The site on this DUF3168 domain-containing protein from Lactobacillus posed a problem of polar recognition. Its helices and loops are rich in acidic side chains, with few hydrophobic footholds. A binder covering such a surface must replace the hydrogen bonds those groups make with water.

Target sequence: MIFADQKVYSALANNEKLTKAMADMQTNSTDEDMIFNFDIPEEYQGNKYAPIIRVNYIGNKYRSSDDDGAYTKPRVCVSLWTKTFSQGTKLLPIILDALKGIGFYRYADSHTKDPDTADQPNKQLYMFQLYVNGIIFEEEE

Starting antibody Fv: VH: EVKLVESGGGLVAPGGSLKLSCAASGFDINYYPMSWVRQTPEKRLEWVAYISKKEGKPYYPDTVKGRFTISRDNAKNTLYLQMSSLKSEDTAIYYCIRFSTANSYWGQGTTLTVSS VL: DVLMTQTPLSLPVSLGDQASISCRSSQTLNYGSGINYFEWYLQKPGQSPKLLIYRVNYLASGVPDRFSGSGSGTDFTLKISRVEAEDLGVYYCFQRGYHRGTFGGGTKLEIK

Folding the sequences together gives this model.
């Protein structure tokens, strides 16, 4: 069984336009794509390696239908941290296009200054969150 | 479509030198770390070289350090492995690889035989 | 200096069987400050190795869900719920860190 957050993570991590744009914004050289599922490793937390993406599963809405068969509407959150607001506004369309390509669409979003860095001006990050859902049909046995 | 094509393998005497090439297409090699991995006649897989993206910092295991040099030409989108002081244990199929977070791309391999 | 030990070295099966392949690392993966990725590869006869599973349990693109990976620390397992003819070949585990990696010795999955 493949969960929706694994599909979203894979689509973002394999999107070369996205990873190339993120690499061009990074001030420190790193060979890792800063795209993670579940948790961001401790050594990559902070603004040194921004922009950073985290993918988390939110939940699922199960639906059964005689016309369409059984299906689910999983919800996934894509969080993006950037050093500047404009970096975020440049990356979000790329993320949304990648997710649209796998049938996941935004239903809500938010952005804020990251409260974990708000009192540290030289480490300030902006946090963007995209809430997306898709439709996954269950395979018959 | 990501594609990697190795070339330059052949038969070399012990102590000789050979340069392998890997033509990359479908992506810009400046944006991805690249590696060489070899497969011995016994089917063992060994990492033999790594080059970082952008900065181009090379890394090697002790078995080949000082004898092998990985490099790339971004204008030609081509990765290289310069090998010298070759030994019989260097006989292998050499693969050019792009490792990434959720994927890896391997060429078809090119064969080096080190024999008297 | 991470050693990867695979068992078994050869695994004869009948089509439709469940198969299980083990890999043990000499060091805890994810120890310290680094991230050590753990991966499974399949090499079919006459082909280059192809990624099956990355980050222990994530299926690579196009890999059917009869494949699964599990494990943590030093012990990792690949399972095939129902072996098909296209699954035959040699399986390698692989750990990689920032710039280096180590393959296991391989497990040949073959028809009994």
């Amino acid at each position: 069984m493949i969960f929706a957050d694994q599909k979203v993570y894979s689509a973002l991590a394999n999107n070369e336009k996205l990873t190339k744009a993120m690499a061009d914004m990074q001030t420190n050289s790193t060979d890792e794509d800063m795209i993670f599922n579940f948790d961001i490793p401790e050594e990559y937390q902070g603004n040194k390696y921004a922009p950073i993406i985290r993918v988390n599963y939110i939940g699922n809405k199960y639906r059964s239908s005689d016309d369409d068969g059984a299906y689910t509407k999983p919800r996934v959150c894509v969080s993006l941290w950037t050093k500047t607001f404009s970096q975020g506004t440049k990356l979000l369309p790329i993320i949304l296009d990648a997710l649209k390509g796998i049938g996941f669409y935004r239903y809500a979003d938010s952005h804020t200054k990251d409260p974990d860095t708000a009192d540290q001006p030289n480490k300030q990050l902006y946090m963007f969150q995209l809430y997306v859902n898709g439709i996954i049909f269950e395979e018959e046995e | 479509e990501v594609k990697l094509v190795e070339s330059g393998g052949g038969l070399v005497a012990p102590g000789g030198s050979l340069k392998l090439s890997c033509a990359a297409s479908g992506f810009d090699i400046n944006y991805y770390p690249m590696s060489w991995v070899r497969q011995t006649p016994e089917k063992r897989l060994e990492w033999v070289a790594y080059i970082s993206k952008k900065e181009g910092k090379p890394y090697y295991p002790d078995t080949v350090k000082g004898r092998f040099t990985i490099s790339r030409d971004n204008a030609k989108n081509t990765l290289y492995l310069q090998m010298s002081s070759l030994k019989s244990e260097d006989t292998a199929i050499y693969y050019c690889i792009r490792f990434s977070t959720a994927n890896s791309y391997w060429g078809q391999g090119t064969t080096l035989t080190v024999s008297s | 200096d991470v050693l990867m030990t695979q068992t078994p070295l050869s695994l004869p099966v009948s089509l439709g069987d469940q198969a299980s392949i083990s890999c043990r690392s000499s060091q805890t993966l994810n120890y310290g400050s680094g991230i050590n990725y753990f991966e499974w590869y399949l090499q079919k006869p006459g082909q280059s190795p192809k990624l099956l599973i990355y980050r222990v349990n994530y299926l690579a693109s196009g890999v059917p869900d009869r494949f699964s990976g599990s494990g943590s620390g030093t012990d990792f397992t690949l399972k095939i719920s129902r072996v098909e003819a296209e699954d035959l070949g040699v399986y390698y585990c692989f750990q990689r860190g920032y710039h280096r990696g180590t393959f296991g010795g391989g497990t040949k999955l073959e028809i009994k």

All structures and binding outcomes here were computed, not measured in the lab. Binder residues are labelled heavy or light and numbered sequentially along each chain.

## Candidate 1

Once heavy Y31V and light Y58R were made, the binder was predicted to grip far more loosely than the starting design. Heavy Y31 had rested against target K20 and D24, hydrogen-bonding to D24, while light Y58 lay across target Q6, Y9 and N37. The variant could not be placed reliably, so its contacts were unknown.

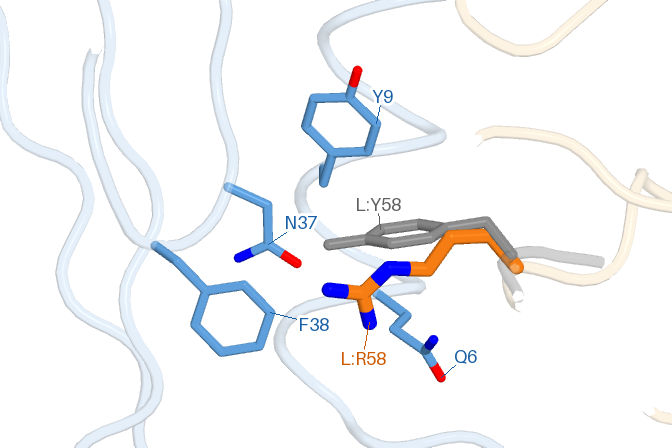
Light Y58R is overlaid on the earlier pose, with the old side chain gray, the new one orange and target Q6, Y9, N37 and F38 blue. Only one of the repeated predictions is pictured each time, with dashes for its possible hydrogen bonds; some don't hold up in repeat predictions, and the text doesn't count them.

## Candidate 2

Predicted binding with heavy K53R and light N57D improved, making this the current lead. The arginine kept the lysine's contacts with target T30 and D31, adding hydrogen bonds to Q26 and the E32 backbone and a salt bridge to D33. Its broad guanidinium group plausibly suited this acidic loop. Light D57 lost a marginal contact with target Q6, and neither change was tested alone.

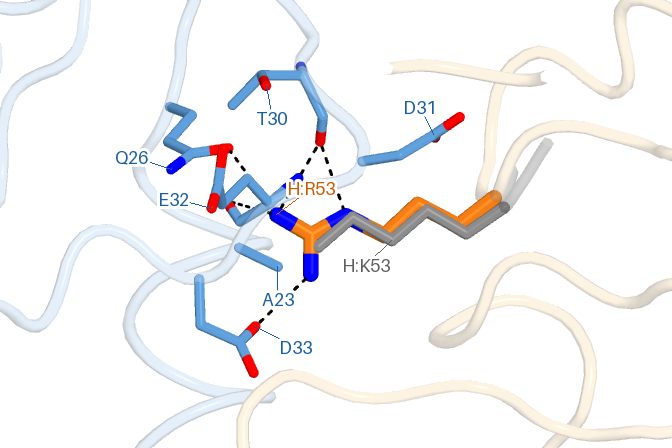
Heavy K53R is shown with target Q26 and T30 through D33.

## Candidate 3

One would expect the variant with heavy T101N and light I35N, R55M and Y98K to bind more tightly, and it became the current lead. Heavy N101 turned glancing contacts into hydrogen bonds with target Y9 and the D33 backbone. Light K98 formed a salt bridge with target E43, where the lead's tyrosine had no stable partner. Light N35 shifted from target P41 and Y44 to F36, and light M55 traded a hydrogen bond to target Y9 for packing. Better polar pairing may have helped, but the credit belonged to the set.

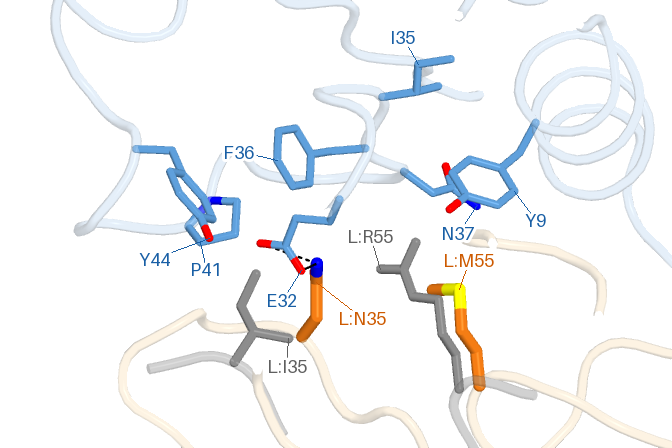
Light I35N and R55M appear with target Y9, F36, P41 and Y44.

## Candidate 4

Modelled binding after light F38L improved, and the change was kept. Neither side chain made lasting contact with the target, so the contacts did not explain the gain.

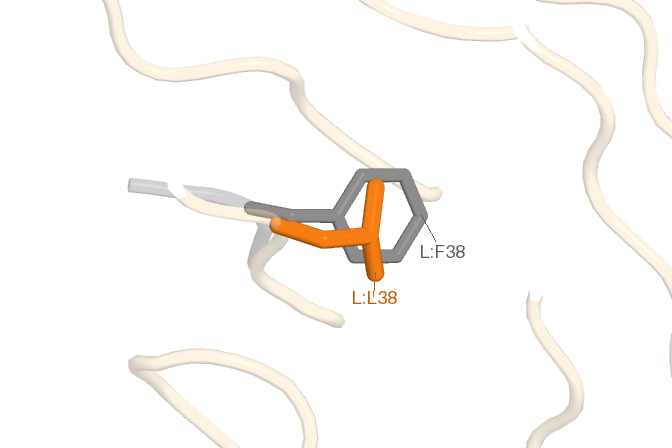
Light F38L is shown with no target residue near enough to draw.

## Candidate 5

With heavy E55Y and light Y54Q in place, the predicted grip was far looser than the current lead's. Heavy position 55 still lay against target S29, but light Q54 lost the tyrosine's packing against target Y9 and hydrogen bond to S10. That made the light change the likelier cause, although heavy K54 also lost its salt bridge to target D24.

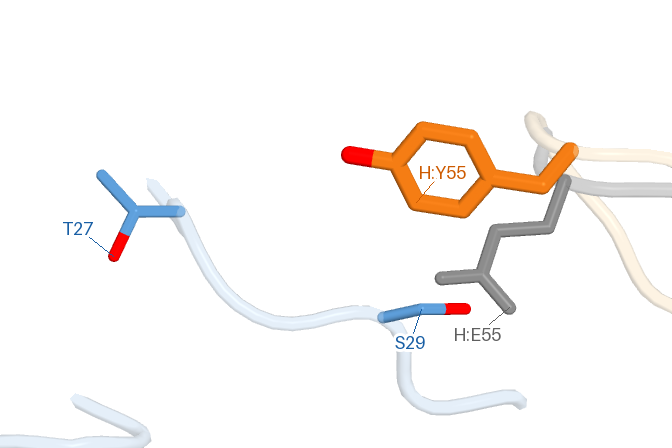
Heavy E55Y appears beside target T27 and S29.

## Candidate 6

Computed binding with light D57Y and Y58Q worsened. Light Y57 gained packing against target F38, but light Q58 only grazed the surface where the tyrosine had covered target Q6 and Y9 and hydrogen-bonded to N37. A ring next door apparently could not substitute.

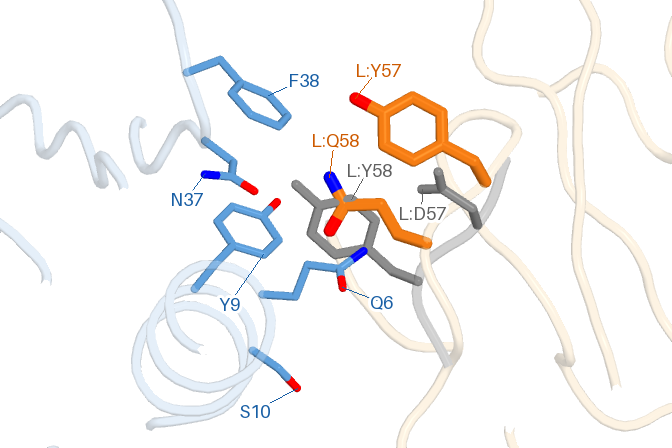
Light D57Y and Y58Q are shown with target Q6, Y9, N37 and F38.

## Candidate 7

The variant with heavy S52G and light L59V was expected to bind more weakly than the current lead. Heavy position 52 only brushed target D31 either way, whereas light V59 lost the leucine's contact with target I2. Valine was probably too short to reach this hydrophobic foothold, though glycine may also have loosened the heavy loop.

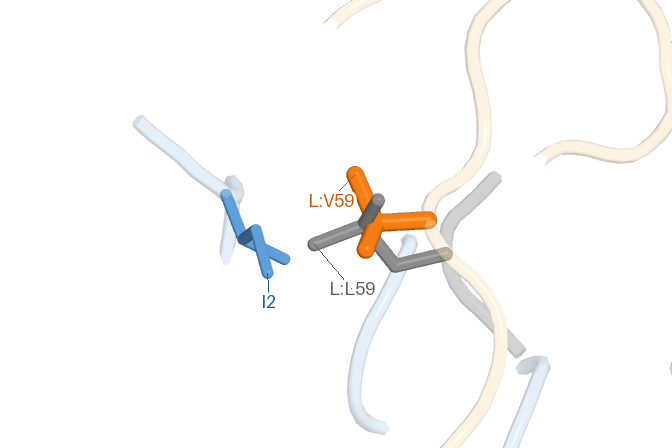
Light L59V appears beside target I2.

## Candidate 8

Predicted binding after heavy Y31N and A102P deteriorated sharply. The changes removed the ring lying against target K20 and D24 and put a rigid proline near target A13 and N14. No dependable arrangement of the complex emerged to show which mattered more.

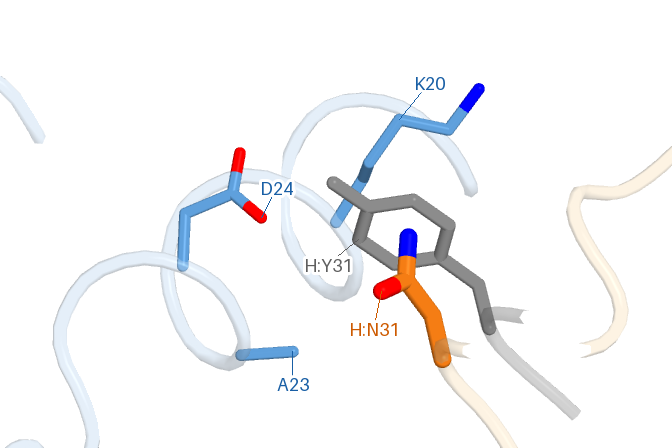
Heavy Y31N is shown with target K20, A23 and D24.

## Candidate 9

Once heavy Y31F was made, the binder was predicted to hold far more loosely than the current lead. Phenylalanine still packed against target K20 and D24, and reached A23, but could not hydrogen-bond to D24. The salt bridge from heavy K54 to that aspartate also disappeared. Because only a hydroxyl had been removed, the result suggested that it helped organize the polar contacts around target D24.

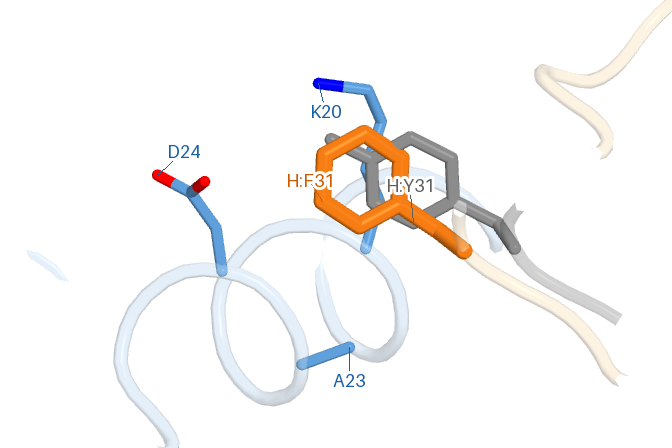
Heavy Y31F appears with target K20, A23 and D24.

## Candidate 10

Modelled binding with light S33A and Y58Q worsened greatly. Light position 33 remained peripheral. Light Q58 hydrogen-bonded to target Q6 but gave up Y9 and N37, and light Y54 lost its bond to target S10. The amide seemed a poor exchange for a broad aromatic face.

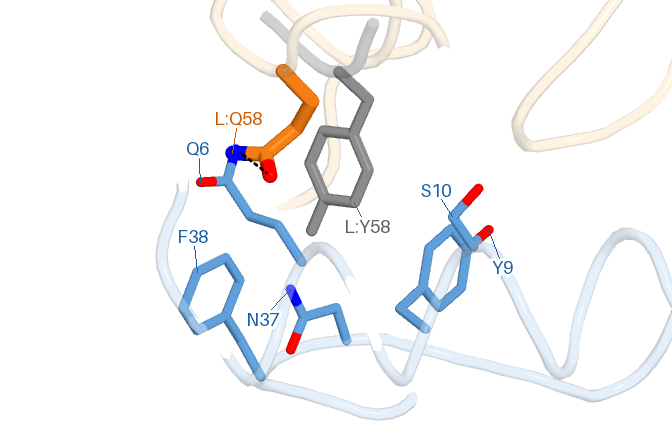
Light Y58Q is shown with target Q6, Y9, S10 and N37.

## Candidate 11

One would expect the variant with heavy Y32L and light Y58R to bind far more weakly than the current lead. Heavy L32 lost the tyrosine's packing and hydrogen bond with target E16, while light R58 left target Q6, Y9 and N37 for F38. Either loss could have contributed.

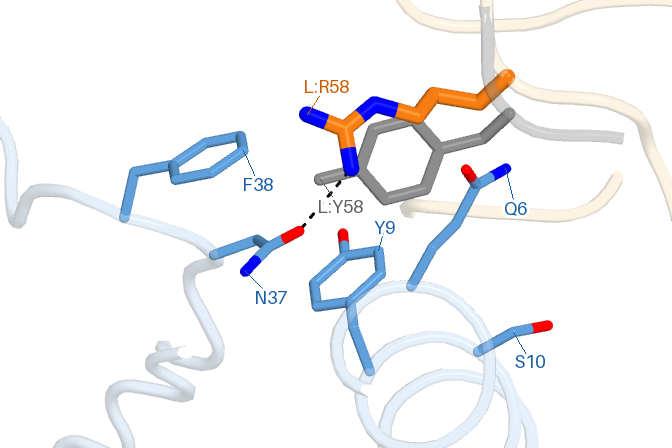
Light Y58R appears with target Q6, Y9, N37 and F38.

## Candidate 12

Computed binding after heavy F99Y and N103G improved, and both changes entered the current lead. Neither new residue touched the target consistently, though heavy N103 had skimmed target N14. Elsewhere, heavy D28 gained a salt bridge to target K20 and a backbone hydrogen bond to E16, while heavy R98 lost its salt bridge to target E16. The effect was presumably indirect, perhaps through a reshaped CDR-H3 loop.

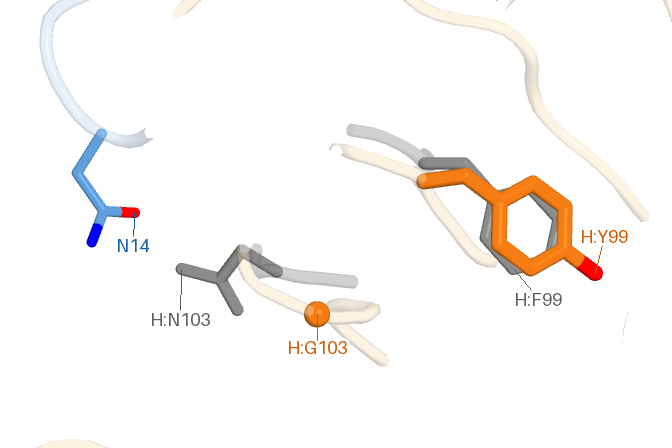
Heavy F99Y and N103G are shown with target N14.

## Candidate 13

Once heavy Y31D, P33H, Y50H and S52Y were made, the modelled grip became far looser. Heavy D31 formed a salt bridge with target K20 but surrendered the tyrosine's packing and its bond to target D24. At target D31, heavy H33 gained a hydrogen bond to the backbone, heavy H50 lost contact, and heavy Y52 stayed marginal. The new polar pairs apparently did not repay the losses.

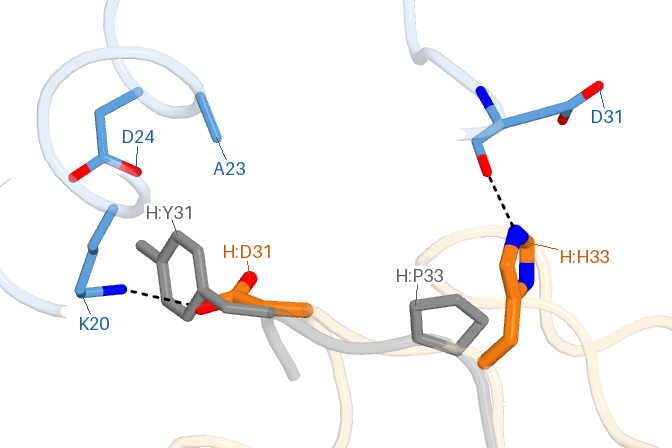
Heavy Y31D and P33H appear with target K20, A23, D24 and D31.

## Candidate 14

Predicted binding with heavy Y31T and K54R worsened. Threonine kept contact with target K20 but lost A23 and D24. Arginine preserved the salt bridge to target D24, yet lost the bond to the A23 backbone and brought its positive charge near K20. Reduced packing and repulsion were both plausible costs.

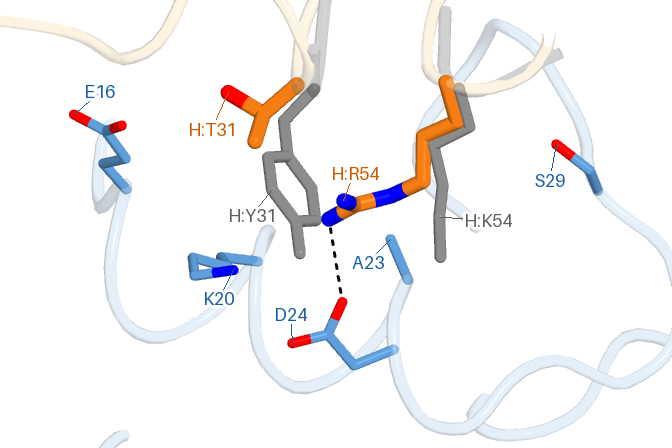
Heavy Y31T and K54R are shown with target K20, A23 and D24.

## The resulting design

Candidate 12 was the best overall, with a confidently modelled interface and far better predicted binding than the start. It carried heavy K53R, F99Y, T101N and N103G, and light I35N, F38L, R55M, N57D and Y98K.

Final sequence: VH: EVKLVESGGGLVAPGGSLKLSCAASGFDINYYPMSWVRQTPEKRLEWVAYISRKEGKPYYPDTVKGRFTISRDNAKNTLYLQMSSLKSEDTAIYYCIRYSNAGSYWGQGTTLTVSS VL: DVLMTQTPLSLPVSLGDQASISCRSSQTLNYGSGNNYLEWYLQKPGQSPKLLIYMVDYLASGVPDRFSGSGSGTDFTLKISRVEAEDLGVYYCFQRGKHRGTFGGGTKLEIK

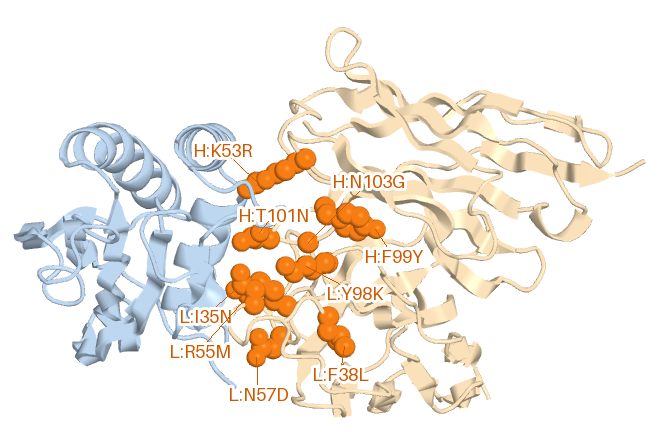
The final complex shows the target in pale blue and the binder in pale orange, with changed side chains as orange spheres.

The predictions favored tyrosines that both packed and hydrogen-bonded along the target's helices. The clearest case was heavy Y31 at target D24, where even phenylalanine fell far short. Light Y58 at target Q6, Y9 and N37, light Y54 at target S10, and heavy Y32 at target E16 also appeared worth keeping, though they were only replaced alongside other changes.

At the target's acidic loop, T30 through D33, the favored designs offered positive charge and hydrogen-bond donors through heavy R53, Y50 and N101 and light N35 and Y37. Heavy K54 and D28 paired with the opposite charges of target D24 and K20, while nonpolar light M55 and L59 covered target Y9 and I2.

The predictions argued against trading interface tyrosines for smaller or charged residues and, more tentatively, against shortening light L59 or placing positive charge beside target K20. They also rewarded changes outside the direct contacts, namely light L38 and the heavy Y99 and G103 pair.